# Minibinder variants against a bacterial addiction module antidote protein

The target is a bacterial addiction module antidote protein.

Target sequence: MPTIPYRDLLLKRLQDPTEAAHYLTACLEEGDGVFLIGLRDVVDAQGGMAHLAEATGLNRETLYRTLSENGNPRLSSLSLIIEALGLRLRIESPEDDPRAAE

Starting binder: SLRRYLAALDFLFEALVKDGNPEGVALVISAIYNDAESEEEIQVIYAGMRAAMRYIKRYGYDRKEYAQQIIDALRALGEDQLAEKFREIANE

Computed backbone of the complex, before any changes:
């Protein structure tokens, strides 16, 4: 049987914005650095850095630095990136989050 | 990093278990095992197998039946050793 790299399986699911939102939430629970790398994975699934740079108006070099484990994006940059991926930021209380039941 | 790997694997197993797709779960286990280059990466696979059993319970599936479907799918992929490892983990 042919071997399928796990990254191809991951990126296929991340083309769906609902799945991407769940993935990014899981990444954020692991920490800011994991979240930024997770955003890079979603970017790779949805057209790549060149497309993201065009959609956000941010230069490609800045995006690569920002979407790294040690990146520290401004909130404005993060908001542009998230919106370009078809997503929205939302603050939830722990009581409204079904994953916080424990 | 291993943390990103863990997050991605946890996400995939939850999604595939929720969908009722034991063949997909087996495929991910096989793909990760064949790509693993270290013992730490293999232990991540075993952690993923344990997570799959938690999600089977969480989404209300029959644990024994679903686990057997994953075992059967692993054997269909030629992954007999992984199938036996999954059986061990499912019985924990």
């Amino acid at each position: 049987m042919p071997t399928i790299p796990y990254r191809d399986l991951l990126l296929k699911r991340l083309q769906d914005p609902t799945e991407a939102a769940h993935y990014l939430t899981a990444c954020l629970e692991e920490g800011d650095g994991v979240f930024l790398i997770g955003l890079r994975d979603v970017v790779d699934a949805q057209g790549g850095m060149a497309h993201l740079a065009e959609a956000t108006g941010l230069n490609r070099e800045t995006l690569y630095r920002t979407l790294s484990e040690n990146g520290n994006p401004r909130l404005s940059s993060l908001s542009l990136i998230i919106e370009a991926l078809g997503l929205r930021l939302r603050i939830e209380s722990p009581e409204d989050d079904p994953r916080a039941a424990e | 990093s291993l943390r990103r790997y863990l997050a991605a694997l946890d996400f995939l197993f939850e999604a595939l278990v929720k969908d009722g797709n034991p063949e997909g779960v087996a495929l991910v286990i096989s793909a990760i095992y064949n790509d693993a280059e270290s013992e730490e990466e293999i232990q991540v696979i075993y952690a993923g197998m344990r997570a799959a059993m938690r999600y089977i319970k969480r989404y209300g599936y029959d644990r024994k039946e679903y686990a057997q479907q994953i075992i059967d799918a692993l054997r269909a992929l030629g992954e007999d050793q992984l199938a036996e490892k999954f059986r061990e983990i499912a019985n924990e």

All structures and binding outcomes here are computed, not measured.

## Variant 1: Tyr5Ile

Binder Tyr5, on helix 1, rests against target Tyr6. What happens when isoleucine replaces its ring?

Result: Predicted binding is essentially unchanged, and the starting design remains the incumbent. Ile5 makes no steady target contact, suggesting that this ring contributes little.

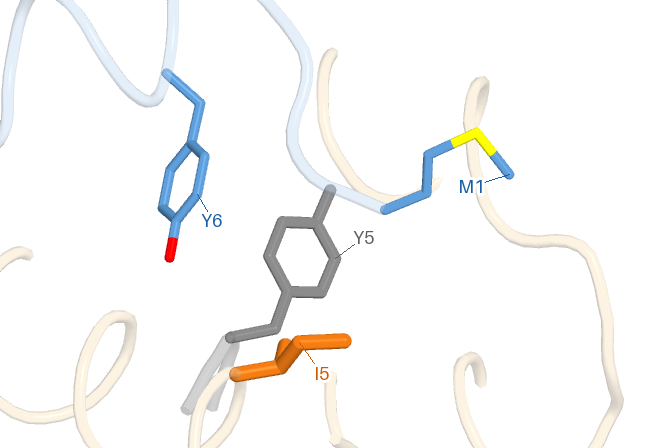
Tyr5Ile near target Met1 and Tyr6, with the old side chain gray, the new one orange and target residues blue. Throughout, dashed lines are the polar contacts of just the one model drawn; the text counts only contacts that most of the models share.

## Variant 2: Phe11His and Arg58Gln

Binder Phe11, on helix 1, nestles among target Leu10, Arg13, Leu14, Glu19, His22 and Tyr23. Binder Arg58, on helix 3, grazes target Arg99. How do these mutations fare together?

Result: The pair brings a large predicted loss, with no reliable binding pose. Polar histidine may suit the partly hydrophobic pocket poorly, but neither mutation is isolated here.

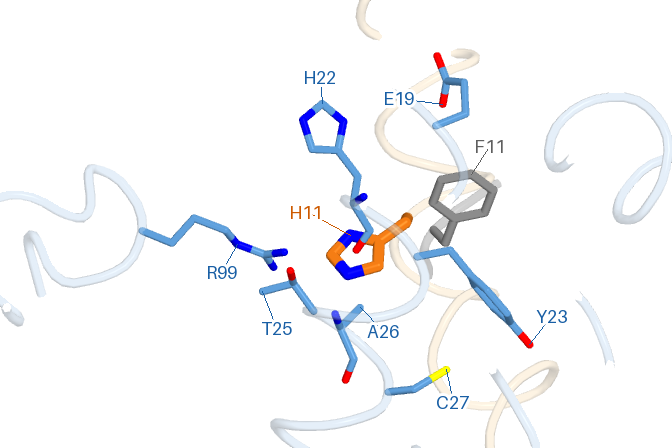
Phe11His, overlaid on the incumbent's pose, near target Glu19, His22 and Tyr23.

## Variant 3: Asp19Glu

On helix 1, binder Asp19 forms a salt bridge with target Arg13. Does a longer acid matter?

Result: This variant is predicted to bind more tightly and becomes the incumbent. The bridge persists, and the extra methylene may let the charges meet with less strain.

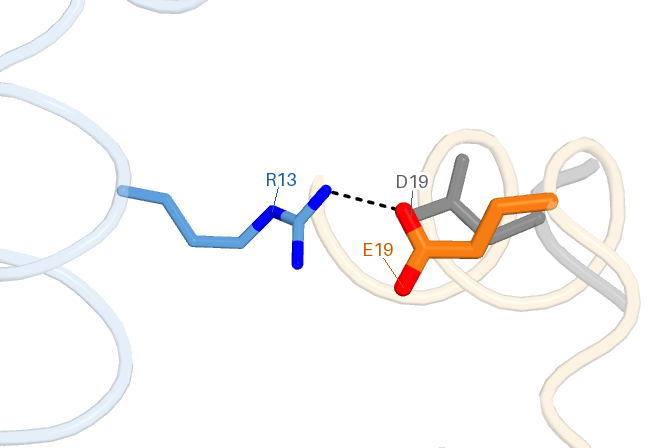
Asp19Glu beside target Arg13.

## Variant 4: Arg58Lys

In the incumbent, binder Arg58 lies against target Glu102 in a salt bridge. What does lysine do there?

Result: Predicted binding holds level, so the incumbent stays. Lys58 keeps the bridge, apparently an adequate substitute, though binder Arg3 and Arg4 lose contact with target Glu30 and Val34, respectively.

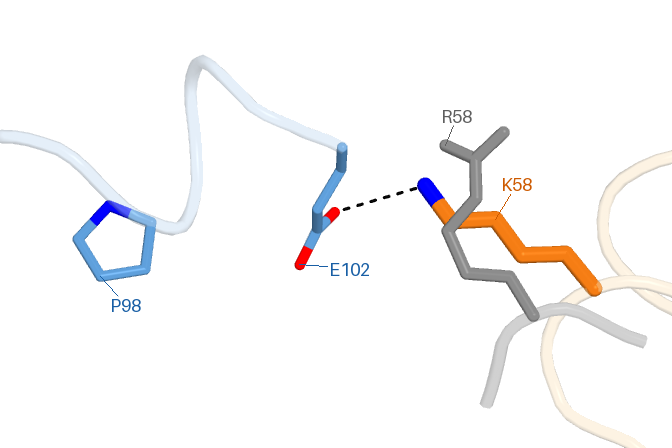
Arg58Lys near target Pro98 and Glu102.

## Variant 5: Leu9Ser and Leu16Met

Binder Leu9 and Leu16, both on helix 1, brush target Tyr6 and Arg13, respectively. What follows from replacing both?

Result: The variant is expected to bind about equally well and is not kept. Ser9 makes a backbone hydrogen bond with target Tyr6, while Met16 still only skims target Arg13. Both positions seem peripheral.

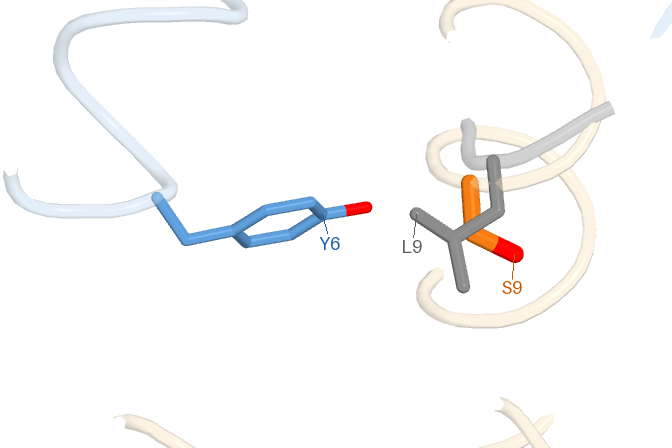
Leu9Ser beside target Tyr6.

## Variant 6: Phe11Val

Binder Phe11 reaches target Leu10, Leu14 and Tyr23 within its pocket. How does a smaller hydrophobic residue compare?

Result: Valine is predicted to bind far more weakly, and the binder cannot be placed confidently. Its short, branched side chain probably leaves the pocket underfilled.

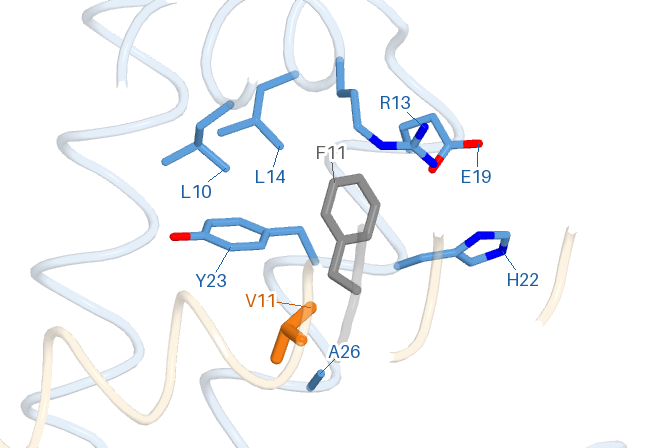
Phe11Val among target Leu10, Leu14, His22 and Tyr23.

## Variant 7: Asp10Arg

Binder Asp10, on helix 1, pairs with target Arg99. What does reversing its charge do?

Result: Little changes in predicted binding, and the incumbent stands. Arg10 bridges to target Glu30 instead, while binder Arg3 loses its packing there. One salt bridge may simply compensate for another.

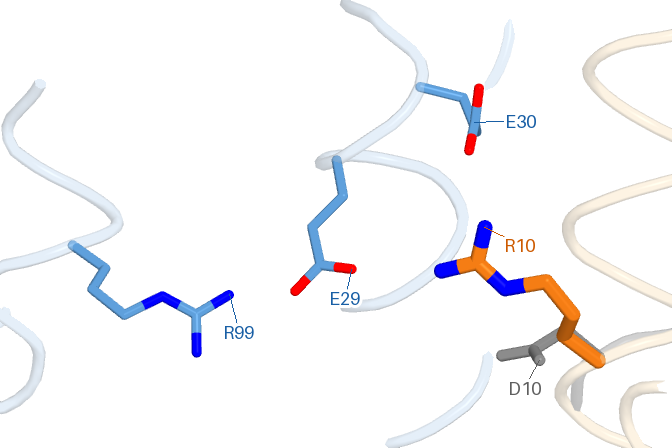
Asp10Arg near target Glu29, Glu30 and Arg99.

## Variant 8: Phe11Trp

The ring of binder Phe11 meets target His22, Tyr23 and their pocket neighbors. What comes of enlarging it?

Result: The variant is expected to be a weaker binder. Trp11 touches the same residues, but binder Ala7 loses target Cys27 and binder Leu12 loses target Leu10. The added bulk may shift helix 1.

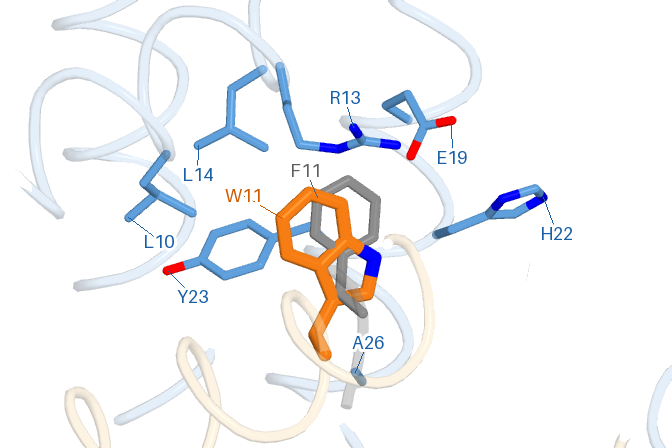
Phe11Trp among target Leu10, Leu14, His22 and Tyr23.

## Variant 9: Leu12Tyr

Binder Leu12, on helix 1, sits against target Leu10 and Arg13. How does tyrosine fare here?

Result: A large predicted loss follows, leaving no dependable pose. The rigid, polar-tipped ring is probably too long for this space.

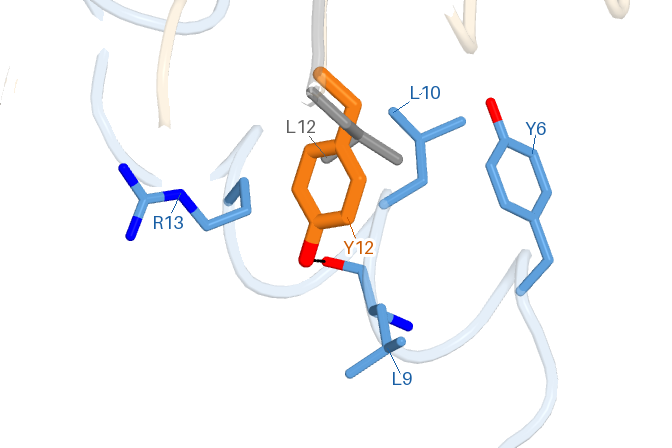
Leu12Tyr near target Tyr6, Leu9, Leu10 and Arg13.

## Variant 10: Phe11Ile

Binder Phe11 counts target Leu10 and Leu14 among its partners. Can isoleucine serve these aliphatic neighbors?

Result: The variant is predicted to bind much worse, and its placement is uncertain. Hydrophobicity alone seems insufficient, since a chain branching near the backbone cannot mimic a flat ring.

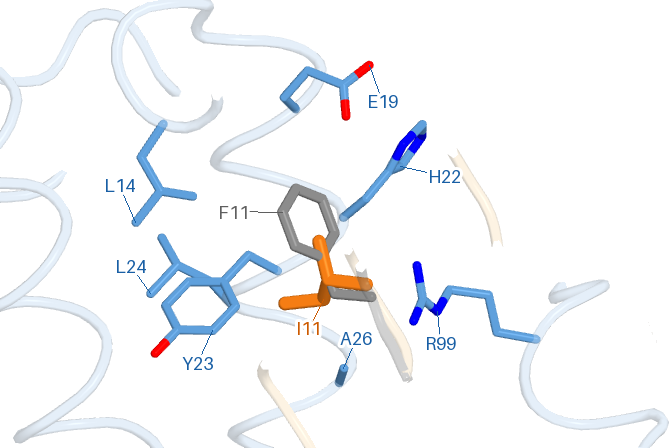
Phe11Ile, overlaid on the incumbent's pose, near target Leu14, His22 and Tyr23.

## Variant 11: Leu12Ile

Binder Leu12 touches both target Leu10 and Arg13. Does moving its branch point matter?

Result: The mutation gives a predicted loss. Ile12 retains target Leu10 but loses Arg13, and binder Ala7 parts from target Cys27. With size unchanged, shape is the likely cause.

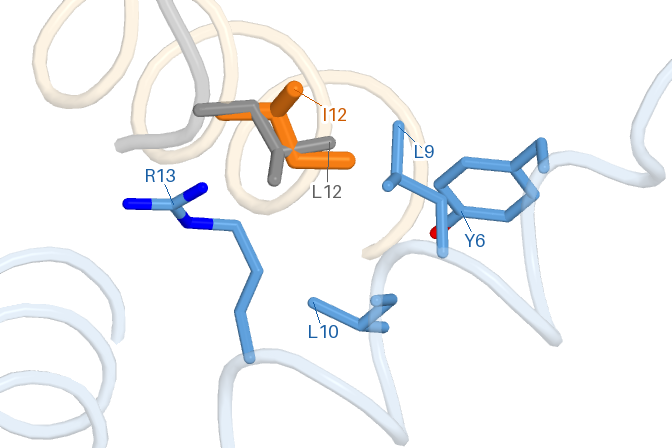
Leu12Ile near target Tyr6, Leu9, Leu10 and Arg13.

## Variant 12: Phe11Met and Leu27Trp

Binder Phe11 fills the pocket by target Tyr23, while binder Leu27, on helix 2, contacts target Leu9. What if the first becomes flexible and the second bulkier?

Result: Far weaker binding is predicted, without a trustworthy pose. Losing the pocket ring, crowding at position 27, or both could be responsible.

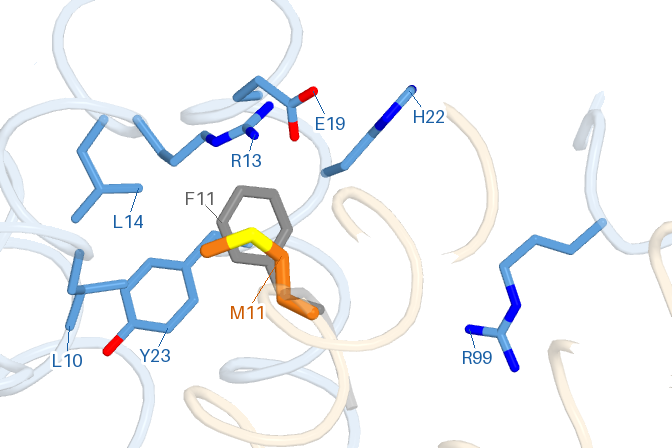
Phe11Met among target Leu10, Leu14, His22 and Tyr23.

## Variant 13: Phe11Asn

Binder Phe11 also touches polar target residues: Arg13, Glu19 and His22. How does an amide suit them?

Result: Asparagine causes a large predicted loss, and no convincing pose emerges. It probably cannot replace the ring's broad nonpolar surface.

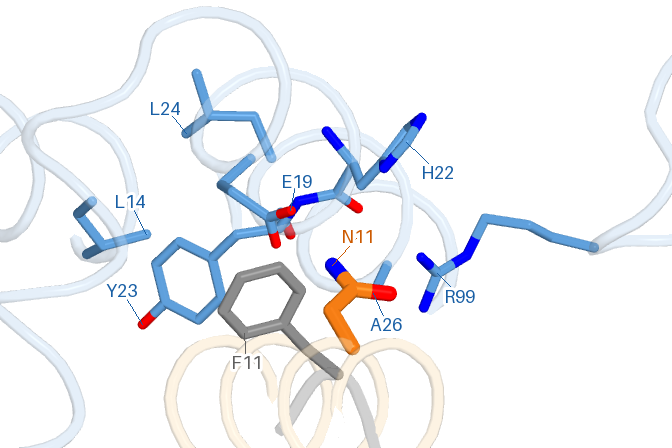
Phe11Asn, overlaid on the incumbent's pose, near target Glu19, His22 and Tyr23.

## Variant 14: Ile32Ala

Binder Ile32, on helix 2, leans on target Tyr6. What does trimming it to a methyl group do?

Result: The variant is expected to be a much stronger binder and becomes the incumbent, retaining Asp19Glu. Ala32 scarcely reaches target Tyr6, but binder Val28 now meets that ring. Binder Ala8 gains target Tyr23, and binder Arg3 trades packing against target Glu30 for a hydrogen bond to its backbone. Removing bulk may let the binder settle more snugly.

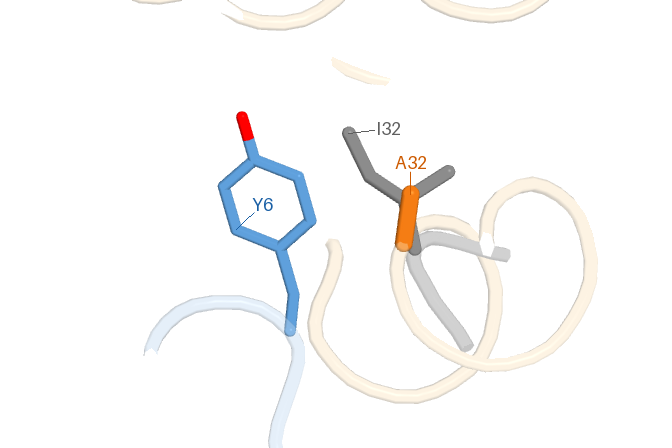
Ile32Ala beside target Tyr6.

## Variant 15: Tyr5Leu and Ala8Gly

On helix 1, binder Tyr5 contacts target Tyr6, and binder Ala8 contacts target Leu10 and Tyr23. What happens when both shrink?

Result: Together they yield a predicted gain and join the incumbent. Leu5 keeps target Tyr6, Gly8 only brushes target Tyr6 and Tyr23, and binder Ala7 gains target Ala26. A closer helix approach might outweigh glycine's usual cost to helix stability, though neither mutation can be credited alone.

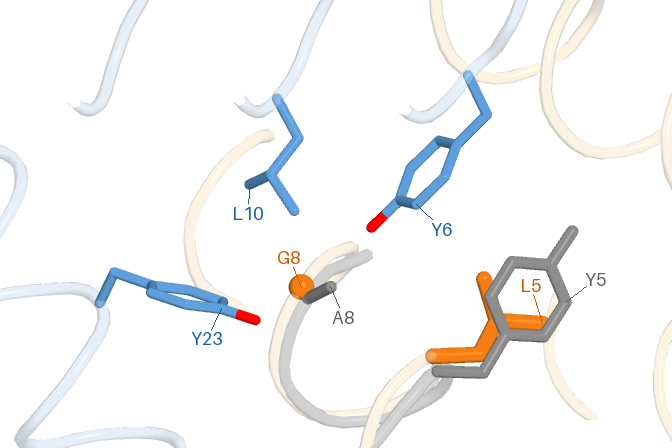
Ala8Gly and Tyr5Leu near target Tyr6, Leu10 and Tyr23.

## Variant 16: Phe11Asp

Binder Phe11 still occupies its pocket beside target Glu19, His22 and Tyr23. What does a negative charge do there?

Result: The variant is predicted to bind worse and is dropped. Asp11 touches target His22 and Tyr23, hydrogen-bonding to the latter's backbone, but loses the target leucines and sits near like-charged target Glu19. Lost packing and repulsion are the likely costs. The contacts do not explain why the penalty is milder than asparagine's; the newer incumbent may be more tolerant.

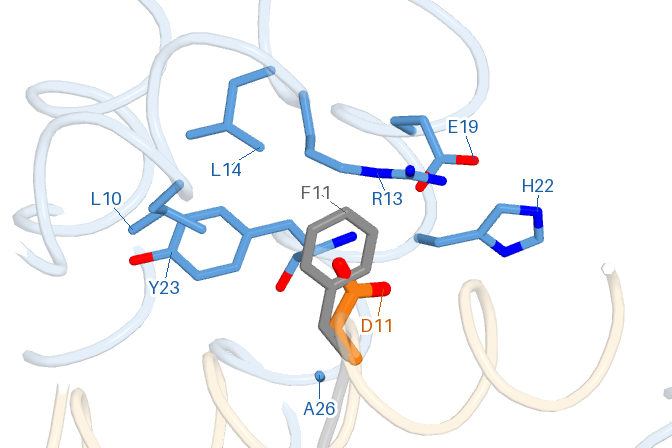
Phe11Asp among target Leu14, Glu19, His22 and Tyr23.

## The resulting design

The best design combines Tyr5Leu, Ala8Gly, Asp19Glu and Ile32Ala, and is predicted to bind far more tightly than the start.

Final binder: SLRRLLAGLDFLFEALVKEGNPEGVALVISAAYNDAESEEEIQVIYAGMRAAMRYIKRYGYDRKEYAQQIIDALRALGEDQLAEKFREIANE

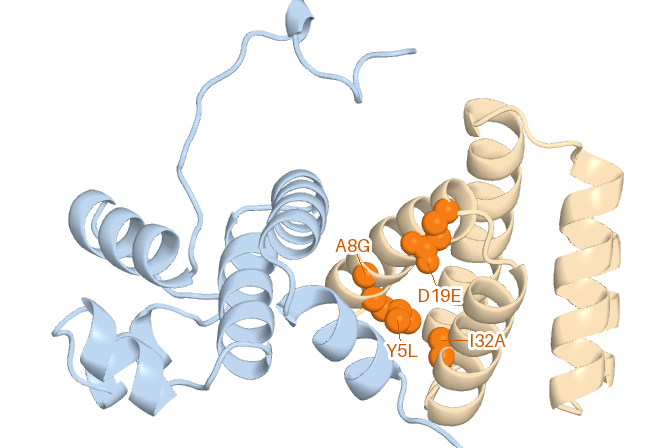
The final complex, with the target pale blue, the binder pale orange and side chains that differ from the start as orange spheres.

## What this target wants

The predictions favor a helix anchored by binder Phe11, in the pocket around target Leu10, Leu14, His22 and Tyr23, with binder Leu12 against target Leu10 and Arg13. Every variant altering either anchor brings a predicted loss. That argues against smaller, polar or bulkier residues at position 11, and against tyrosine or isoleucine at 12.

Around target Tyr6, the models prefer modest bulk: alanine at binder position 32, and leucine at 5 together with glycine at 8. At binder position 19, they favor glutamate over aspartate for bridging to target Arg13. Binder Arg4 pairs with target Asp41 in both the starting and final designs, though its importance is untested. Serine at binder position 9 with methionine at 16, arginine at 10, and lysine at 58 appear tolerated but offer no predicted advantage.